Mutating an antibody against a nuclear transport factor 2 family protein

The starting design was an antibody Fv lying along the N-terminal loop and adjoining helix of a nuclear transport factor 2 family protein from an Alphaproteobacteria bacterium.

Target: MVPFPCLKEVVVNSIENRLRLAELGPDPEFFAQVLADDAVLDSQQAKAQVVEAHRGDKGAKFTKVEMSDFQFVDHGTVVVVTCSGTYAGPQWSGTLKFMRVWLNKDGKWQIIAGSISK

Starting design: VH: QVQLVQSGAEVKETGESLNISCKVSGNDDEVYLLSWVRQMPGNGLEWMGRIYPDQSKTNYRPSFQGHVTISADKSTSTAYLQWRSLKASDTAMYYCARDSVDFNKEIYHYIGLPIWGQGTMVTVSS VL: EIVMTQSPLTLPVTPGAPASISCRSSQSLVDSDGYTLLDWYLQKPGQSPQLLIYLASIRASGVPDRFSGSGSGTDFTLKISRVEAEDVGVYYCMQDLEDIDFGQGTRLEIK

Predicted structure:
């Protein structure tokens, strides 16, 4: 019997899916909303650099962004998510692996750490 | 806007099979849970079960386990409620209802069942 | 299964008067993150149910501010500060902590 996920996992997965859609848009305001101001990201990138990378004509113009192989590890106010992302676009296509650490602080979920690998 | 549109009313006899549908339109590729809710004539609301189409997982109220099947087709954004053999006591209104996450308040929390279908009336005669 | 018990089952109200509906759960509805997973729904005559309140006290979009929810743990209240004719229908509380359970409903009537 495969257990039905708890509501916390469904909520975090819903936010992850909105993040996927924000890469397609792109939607820099959603990235600004979900990234903690002090998030620890790959190569010590600042939140502002990630948000700007998704702004207007500066963002990659993907035609496909799909996420798969989700794992959710619940540590209470923290949920660790890993997944694979498959991207298609005129400038780049490929697969990346993601790890994101979500923190619930005062009812708001934000990414506090993340990494990208091939 | 997300809307749930259910298939039309059904008049059946005991022992017949039935498949009713709930089409999710305007979803914009969002993740959701979808519940089926029964309302017998003159009675209150009764949750039957839910499906998480993203992960193909289903959960049932024990009293409905084995009597009904809940399924979904992600490619058509349609959920189904199915009976292999109807009983007279299956006469009821059936609603589908969809969850949502509250992105408008920056809480990103589950907000119950804000979106309901119009209902499908099923009448089963002996 | 969590038993949800509403009172009263029928509530006649003079237009403009306040109304109060009680819902009690057989166990606490507070989840591991401190959220209270209690909703209120209204089913107007001939219509599908509509969400009024979620997380015990938060009004859903488009719901008038005369509706308010309160309570925690196992004891919850829906209040209508001034009942209007359009408020007629059956009110249900619902829990979503473990599966979904509805209360038996409270039919609000104008007298």
């Amino acid at each position: 019997m495969v257990p039905f996920p708890c509501l916390k996992e469904v909520v975090v997965n819903s936010i992850e899916n909105r993040l996927r859609l924000a890469e397609l848009g792109p939607d820099p305001e959603f990235f600004a909303q979900v990234l903690a101001d002090d998030a620890v990201l790959d190569s010590q990138q600042a939140k502002a650099q990630v948000v700007e990378a998704h702004r207007g004509d500066k963002g990659a113009k993907f035609t496909k962004v799909e996420m798969s192989d989700f794992q959710f590890v619940d540590h209470g106010t923290v949920v660790v998510v890993t997944c694979s992302g498959t991207y298609a676009g005129p400038q780049w296509s490929g697969t990346l692996k993601f790890m994101r650490v979500w923190l619930n602080k005062d009812g708001k979920w934000q990414i506090i750490a993340g990494s990208i690998s091939k | 806007q997300v809307q749930l549109v259910q298939s039309g009313a059904e008049v059946k006899e005991t022992g017949e099979s039935l498949n009713i549908s709930c089409k999710v339109s305007g979803n914009d590729d969002e993740v959701y849970l979808l519940s089926w809710v029964r309302q017998m004539p003159g009675n209150g609301l009764e949750w039957m079960g839910r499906i998480y189409p993203d992960q193909s997982k289903t959960n049932y109220r024990p009293s409905f386990q084995g009597h009904v099947t809940i399924s979904a087709d992600k490619s058509t954004s349609t959920a189904y409620l199915q009976w292999r053999s109807l009983k007279a006591s299956d006469t009821a209104m059936y609603y589908c209802a969809r969850d949502s996450v509250d992105f408008n308040k920056e809480i990103y929390h589950y907000i119950g069942l804000p979106i309901w279908g119009q209902g499908t009336m099923v009448t089963v005669s002996s | 299964e969590i038993v949800m018990t509403q009172s009263p089952l029928t509530l006649p109200v003079t237009p403009g008067a306040p109304a109060s509906i009680s819902c009690r759960s057989s166990q606490s509805l507070v989840d591991s993150d401190g959220y209270t997973l209690l909703d209120w729904y209204l089913q107007k005559p001939g219509q599908s149910p509509q969400l009024l309140i979620y997380l015990a006290s938060i009004r859903a979009s488009g719901v008038p501010d005369r509706f308010s929810g309160s309570g925690s743990g196992t004891d919850f209240t829906l209040k209508i500060s001034r009942v209007e004719a359009e408020d007629v229908g059956v009110y249900y509380c619902m829990q979503d902590l473990e599966d979904i359970d509805f209360g038996q409903g409270t039919r609000l009537e104008i007298k």

Numbering runs sequentially along each chain; antibody residues are marked heavy or light, and all others are the target's. Heavy CDR-H1 paired acidic side chains with R18 and R20, CDR-H2 gathered around F4 and N13, and CDR-H3 reached from the helix to W109. Light CDR-L1 met K8.

Structures and binding changes alike came from a prediction model's assessment of each variant's interface, not from measurement. Each step mutated the parent, the best design up to that point.

1. Light D33R and light D96G were made together. The first aspartate had formed a salt bridge with K8, and the second had grazed L7. Computed binding went down sharply, and the pair was discarded. No reliable pose emerged. Arginine facing a lysine may have been repelled, but the glycine could also have contributed.

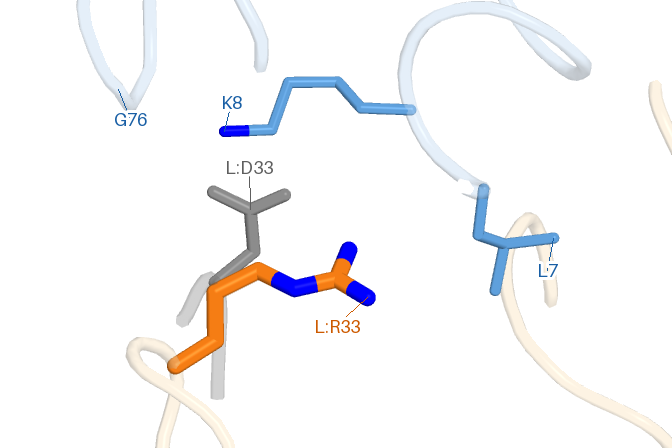
Light D33R near target L7, K8 and G76, with the old side chain gray, the new one orange and target residues blue. In every panel, a dashed line is a polar contact in that particular model; some don't hold up in repeat predictions, and the text doesn't count them.

2. Light L37Y replaced a CDR-L1 leucine that only brushed L7. The variant outperformed the parent in silico and took its place. Tyrosine packed against L7, probably because its larger ring spanned a gap to this hydrophobic side chain. The K8 salt bridge passed from light D33 to light D31.

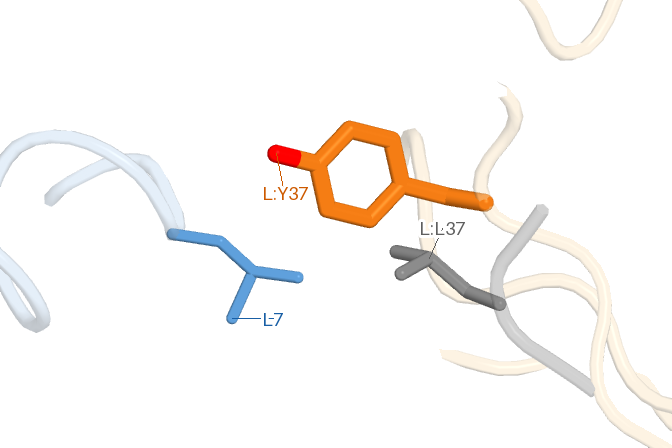
Light L37Y beside target L7.

3. Heavy I107V shortened a CDR-H3 residue resting on G107. Computed binding went up, and the mutation was kept. Valine touched both G107 and K108, while heavy E106 gained a salt bridge to K108. The smaller side chain may have let the two loops settle closer.

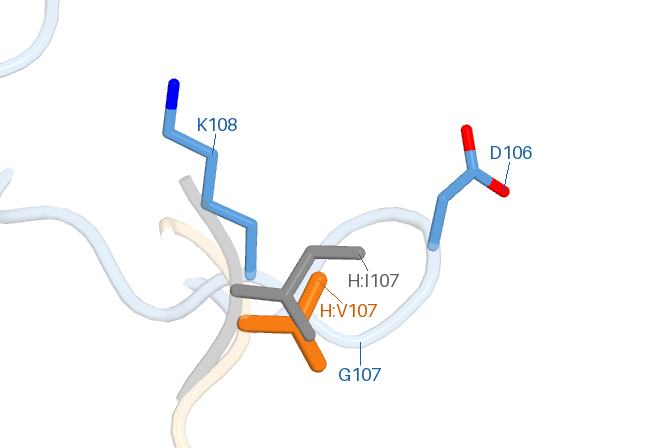
Heavy I107V with target D106, G107 and K108.

4. Heavy Y110I exchanged a CDR-H3 ring that lay against L7 and V11. This variant underperformed in silico and was dropped. Isoleucine made no lasting target contact, and heavy V101 lost V11 and S14. Hydrophobic character alone was apparently insufficient.

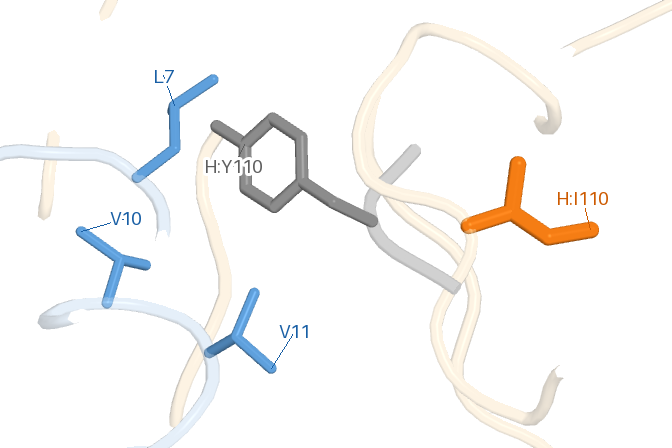
Heavy Y110I with target L7, V10 and V11.

5. Heavy L33T was combined with light D96H. The leucine had packed on F4 and V10, and the aspartate by now lay against L7. Computed binding went up, so both entered the parent. Threonine kept the leucine's contacts, whereas histidine scarcely reached L7. Heavy F103 moved from S14, I15 and R18 to Q33, heavy V101 gained a backbone hydrogen bond to R18, and heavy D29 reached L21. This rearrangement, or removing a charge beside L7, may have helped; neither mutation was tested alone.

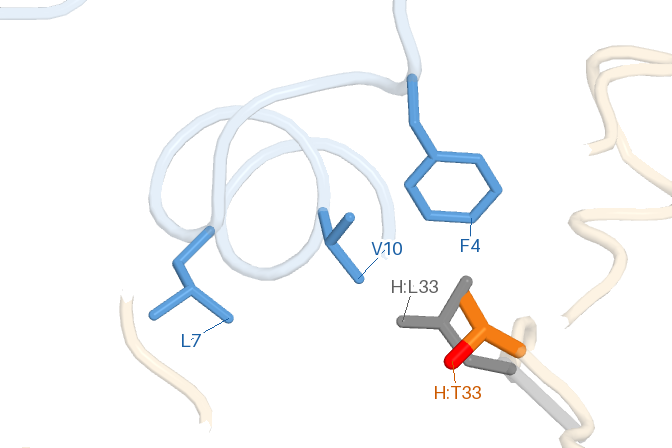
Heavy L33T with target F4, L7 and V10.

6. Heavy D54S altered a CDR-H2 residue hydrogen-bonded to N13. Computed binding held level, and the parent was retained. Serine preserved the bond, suggesting that the neutral amide of N13 needed no charged partner. Heavy E30 lost its salt bridge to R18 without evident net cost.

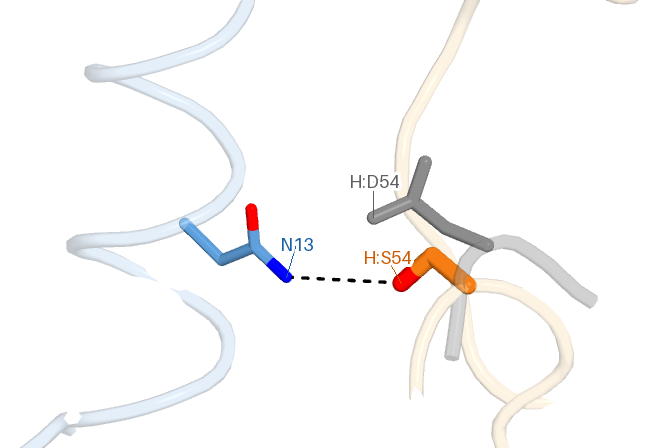
Heavy D54S beside target N13.

7. Heavy G112S added a side chain at a CDR-H3 position with no stable target contact. The mutant underperformed in silico and was set aside. Serine made no steady contact either, but the bond from heavy V101 to R18 and the K108 salt bridge disappeared. Glycine may have permitted a loop shape that serine disfavored.

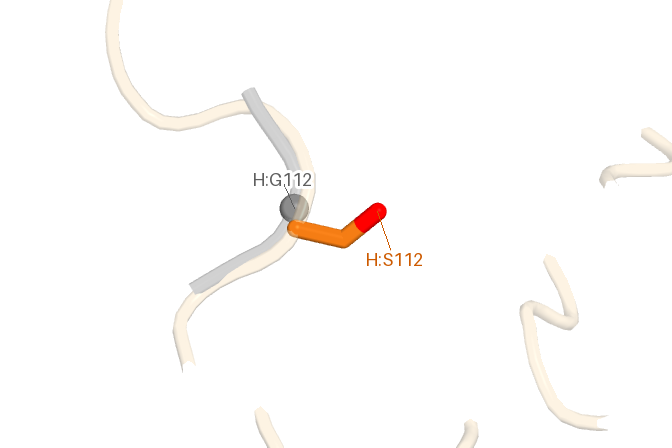
Heavy G112S, with no target residue near enough to be drawn.

8. Heavy Y110A reduced the tyrosine covering L7 and V11 to a methyl side chain. Computed binding went down, leaving the parent in place. Alanine touched only L7, and heavy F103 slipped from Q33 back to S14 and I15. The ring had probably both covered the patch and supported the loop.

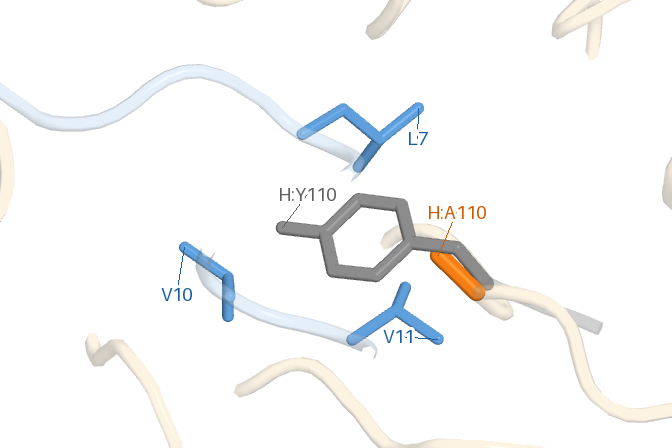
Heavy Y110A with target L7, V10 and V11.

9. Heavy K57Q accompanied heavy Y108T. The lysine had touched V2 and P5; the tyrosine had packed on I15 and W109 and hydrogen-bonded to Q33 and, through its backbone, to G107. The pair roughly matched the parent in silico and was not adopted. Glutamine touched V2 and F4 and bonded to the P3 backbone. Threonine kept the G107 bond and W109 packing and added a bond to the W109 backbone, while heavy F103 covered I15, F30 and V34. Gains and losses perhaps balanced.

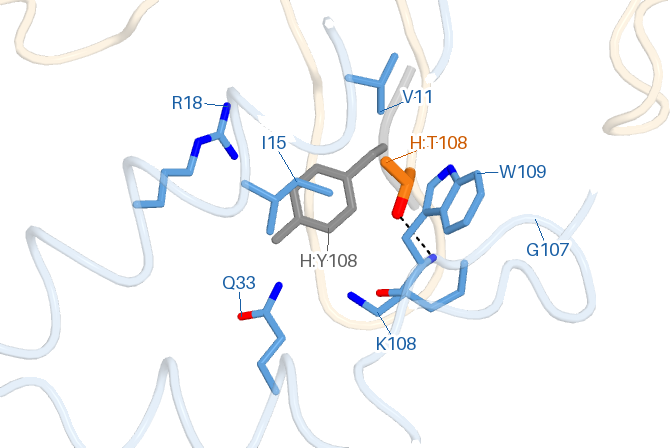
Heavy Y108T with target residues including I15, Q33, G107 and W109.

10. Light Y35N removed a CDR-L1 ring that leaned on G107. Computed binding was essentially unchanged, and the parent stayed. Asparagine held no regular contact with the target, so the ring's packing probably contributed little.

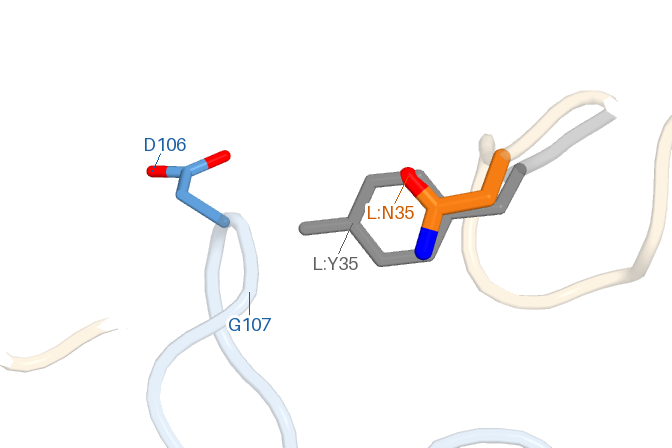
Light Y35N near target D106 and G107.

11. Heavy Q55K and heavy F103L replaced a glutamine skimming N13 and F70 and a phenylalanine packed on Q33. The variant underperformed by a wide margin in silico and was rejected. Lysine bonded to the F70 backbone and leucine lay on S14, I15 and R18, but heavy E30 lost its R18 salt bridge. That bridge had also vanished in step 6 with little effect, so its loss seemed an inadequate explanation. Either the added charge or the missing ring could have been responsible.

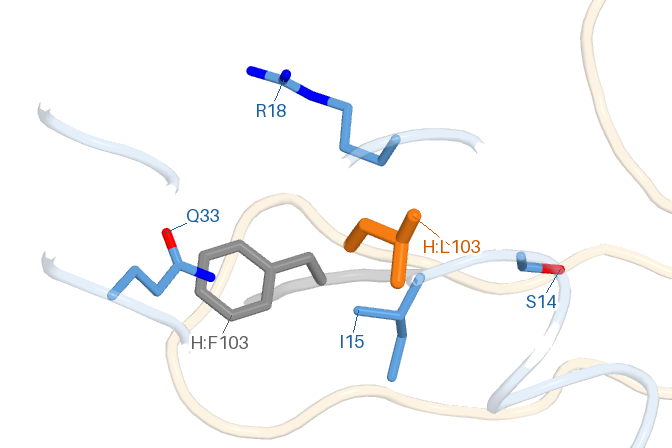
Heavy F103L with target S14, I15, R18 and Q33.

12. Heavy T58S took a methyl group from a residue at the fringe of V2 and F4. Computed binding stayed about the same, and threonine was retained. Serine was similarly peripheral, which probably explained the tolerance. A new salt bridge from heavy K57 to E9 brought no net benefit.

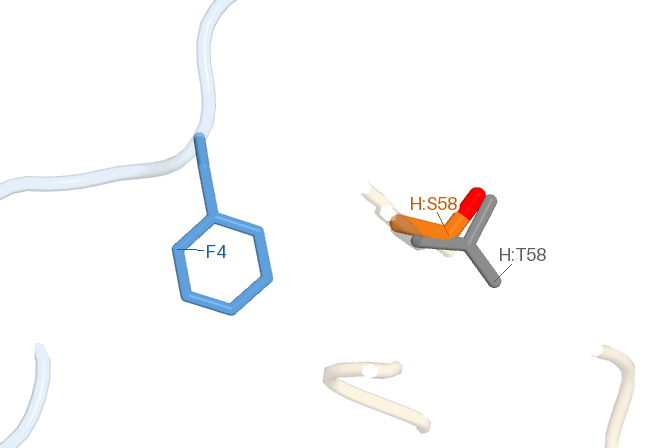
Heavy T58S near target F4.

13. Heavy Y110E put an acid in place of the ring on L7 and V11. Computed binding went down, and the mutation was abandoned. Glutamate kept L7 but lost V11, and heavy V101 lost its bond to R18. A carboxylate was presumably a poor substitute on this nonpolar surface.

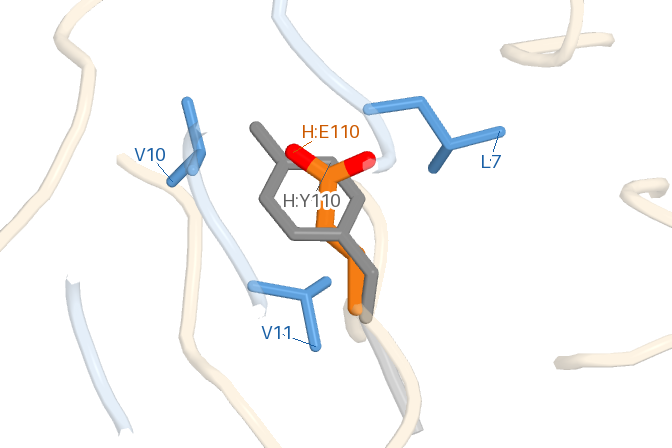
Heavy Y110E with target L7, V10 and V11.

14. Heavy Y110P introduced proline where tyrosine met L7 and V11. It underperformed severely in silico and was not kept. Proline still touched both residues, so local contacts did not explain the result. Its constrained backbone may have distorted CDR-H3, consistent with heavy V101 losing its bond to R18.

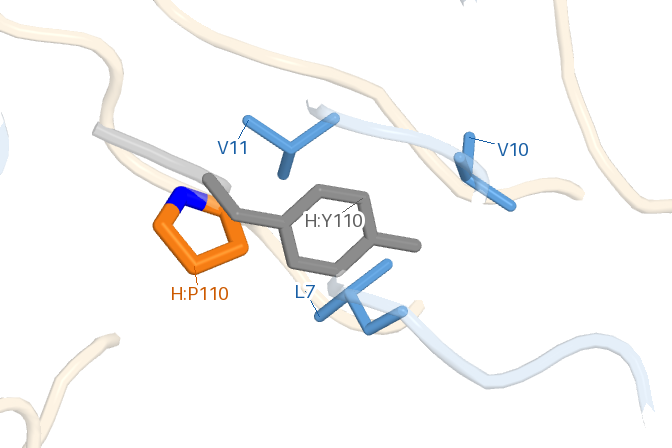
Heavy Y110P with target L7, V10 and V11.

15. Heavy D54P was paired with light Y35H, changing the aspartate bonded to N13 and the ring on G107. Computed binding went down, and the parent stood. Both new residues barely reached those partners, and the backbone bonds of heavy V101 and heavy Y108 were lost. Since these positions had tolerated serine and asparagine respectively, proline's rigidity and inability to keep the N13 bond were plausible causes, though unproven.

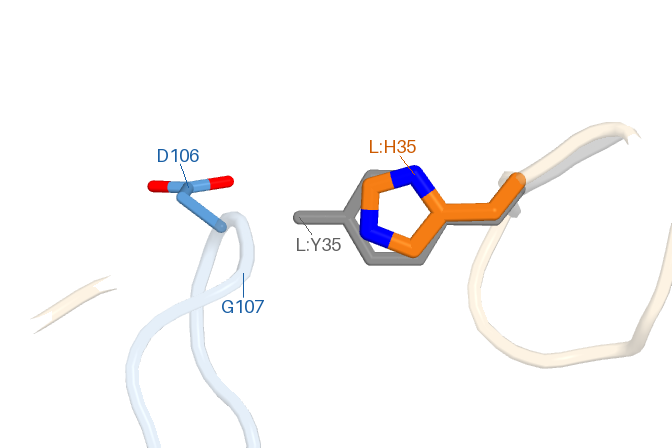
Light Y35H near target D106 and G107.

16. Heavy Y52L replaced a CDR-H2 tyrosine that packed on F4 and P5 and hydrogen-bonded to N13. The variant ran about even with the parent in silico and was not carried forward. Leucine preserved the packing, and heavy Q55 bonded to N13, possibly compensating for the missing hydroxyl.

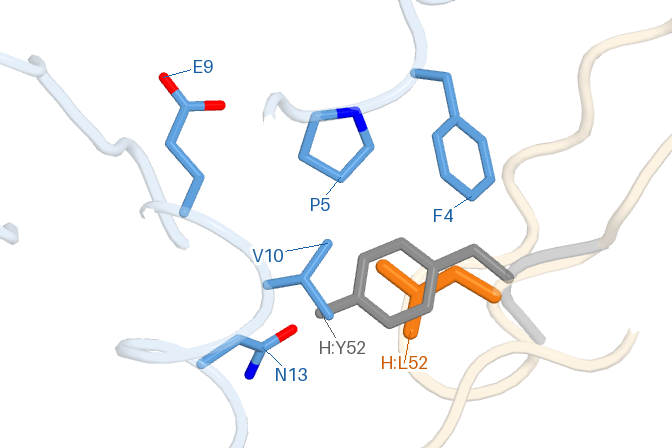
Heavy Y52L with target F4, P5, E9, V10 and N13.

The best design came from step 5 and carried light L37Y, light D96H, heavy L33T and heavy I107V. It far outperformed the starting design in silico, although its predicted interface was only moderately confident.

Final design: VH: QVQLVQSGAEVKETGESLNISCKVSGNDDEVYTLSWVRQMPGNGLEWMGRIYPDQSKTNYRPSFQGHVTISADKSTSTAYLQWRSLKASDTAMYYCARDSVDFNKEVYHYIGLPIWGQGTMVTVSS VL: EIVMTQSPLTLPVTPGAPASISCRSSQSLVDSDGYTYLDWYLQKPGQSPQLLIYLASIRASGVPDRFSGSGSGTDFTLKISRVEAEDVGVYYCMQHLEDIDFGQGTRLEIK

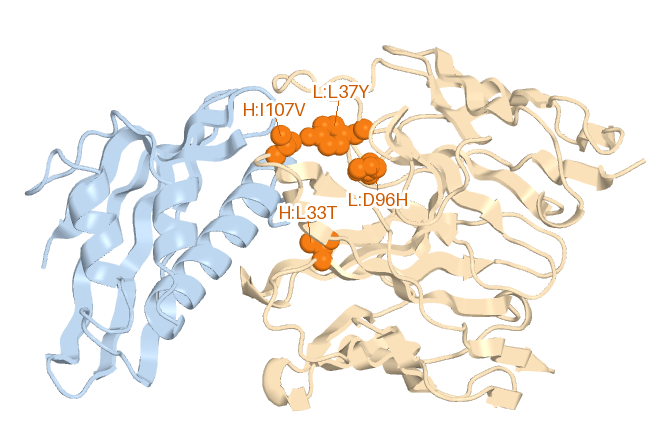
The final complex, with the target pale blue, the antibody pale orange and side chains differing from the start as orange spheres.

The predictions favored aromatic cover for the hydrophobic helix face: tyrosine at light 37 on L7, and at heavy 110 on L7 and V11. Around F4, P5 and V10, threonine served at heavy 33, and either tyrosine or leucine at heavy 52. N13 accepted a small hydrogen-bonding partner at heavy 54, charged or neutral. Acidic residues at light 31 and heavy 29, 30 and 106 met K8, R20, R18 and K108, although the last two bridges could be lost without net cost. The G107 loop suited valine at heavy 107 and a backbone bond from heavy 108.

The predictions argued against replacing heavy Y110 or heavy G112. Arginine near K8, proline at heavy 54, and lysine at heavy 55 with leucine at heavy 103 also warranted caution, though each was disfavored only as part of a double mutation.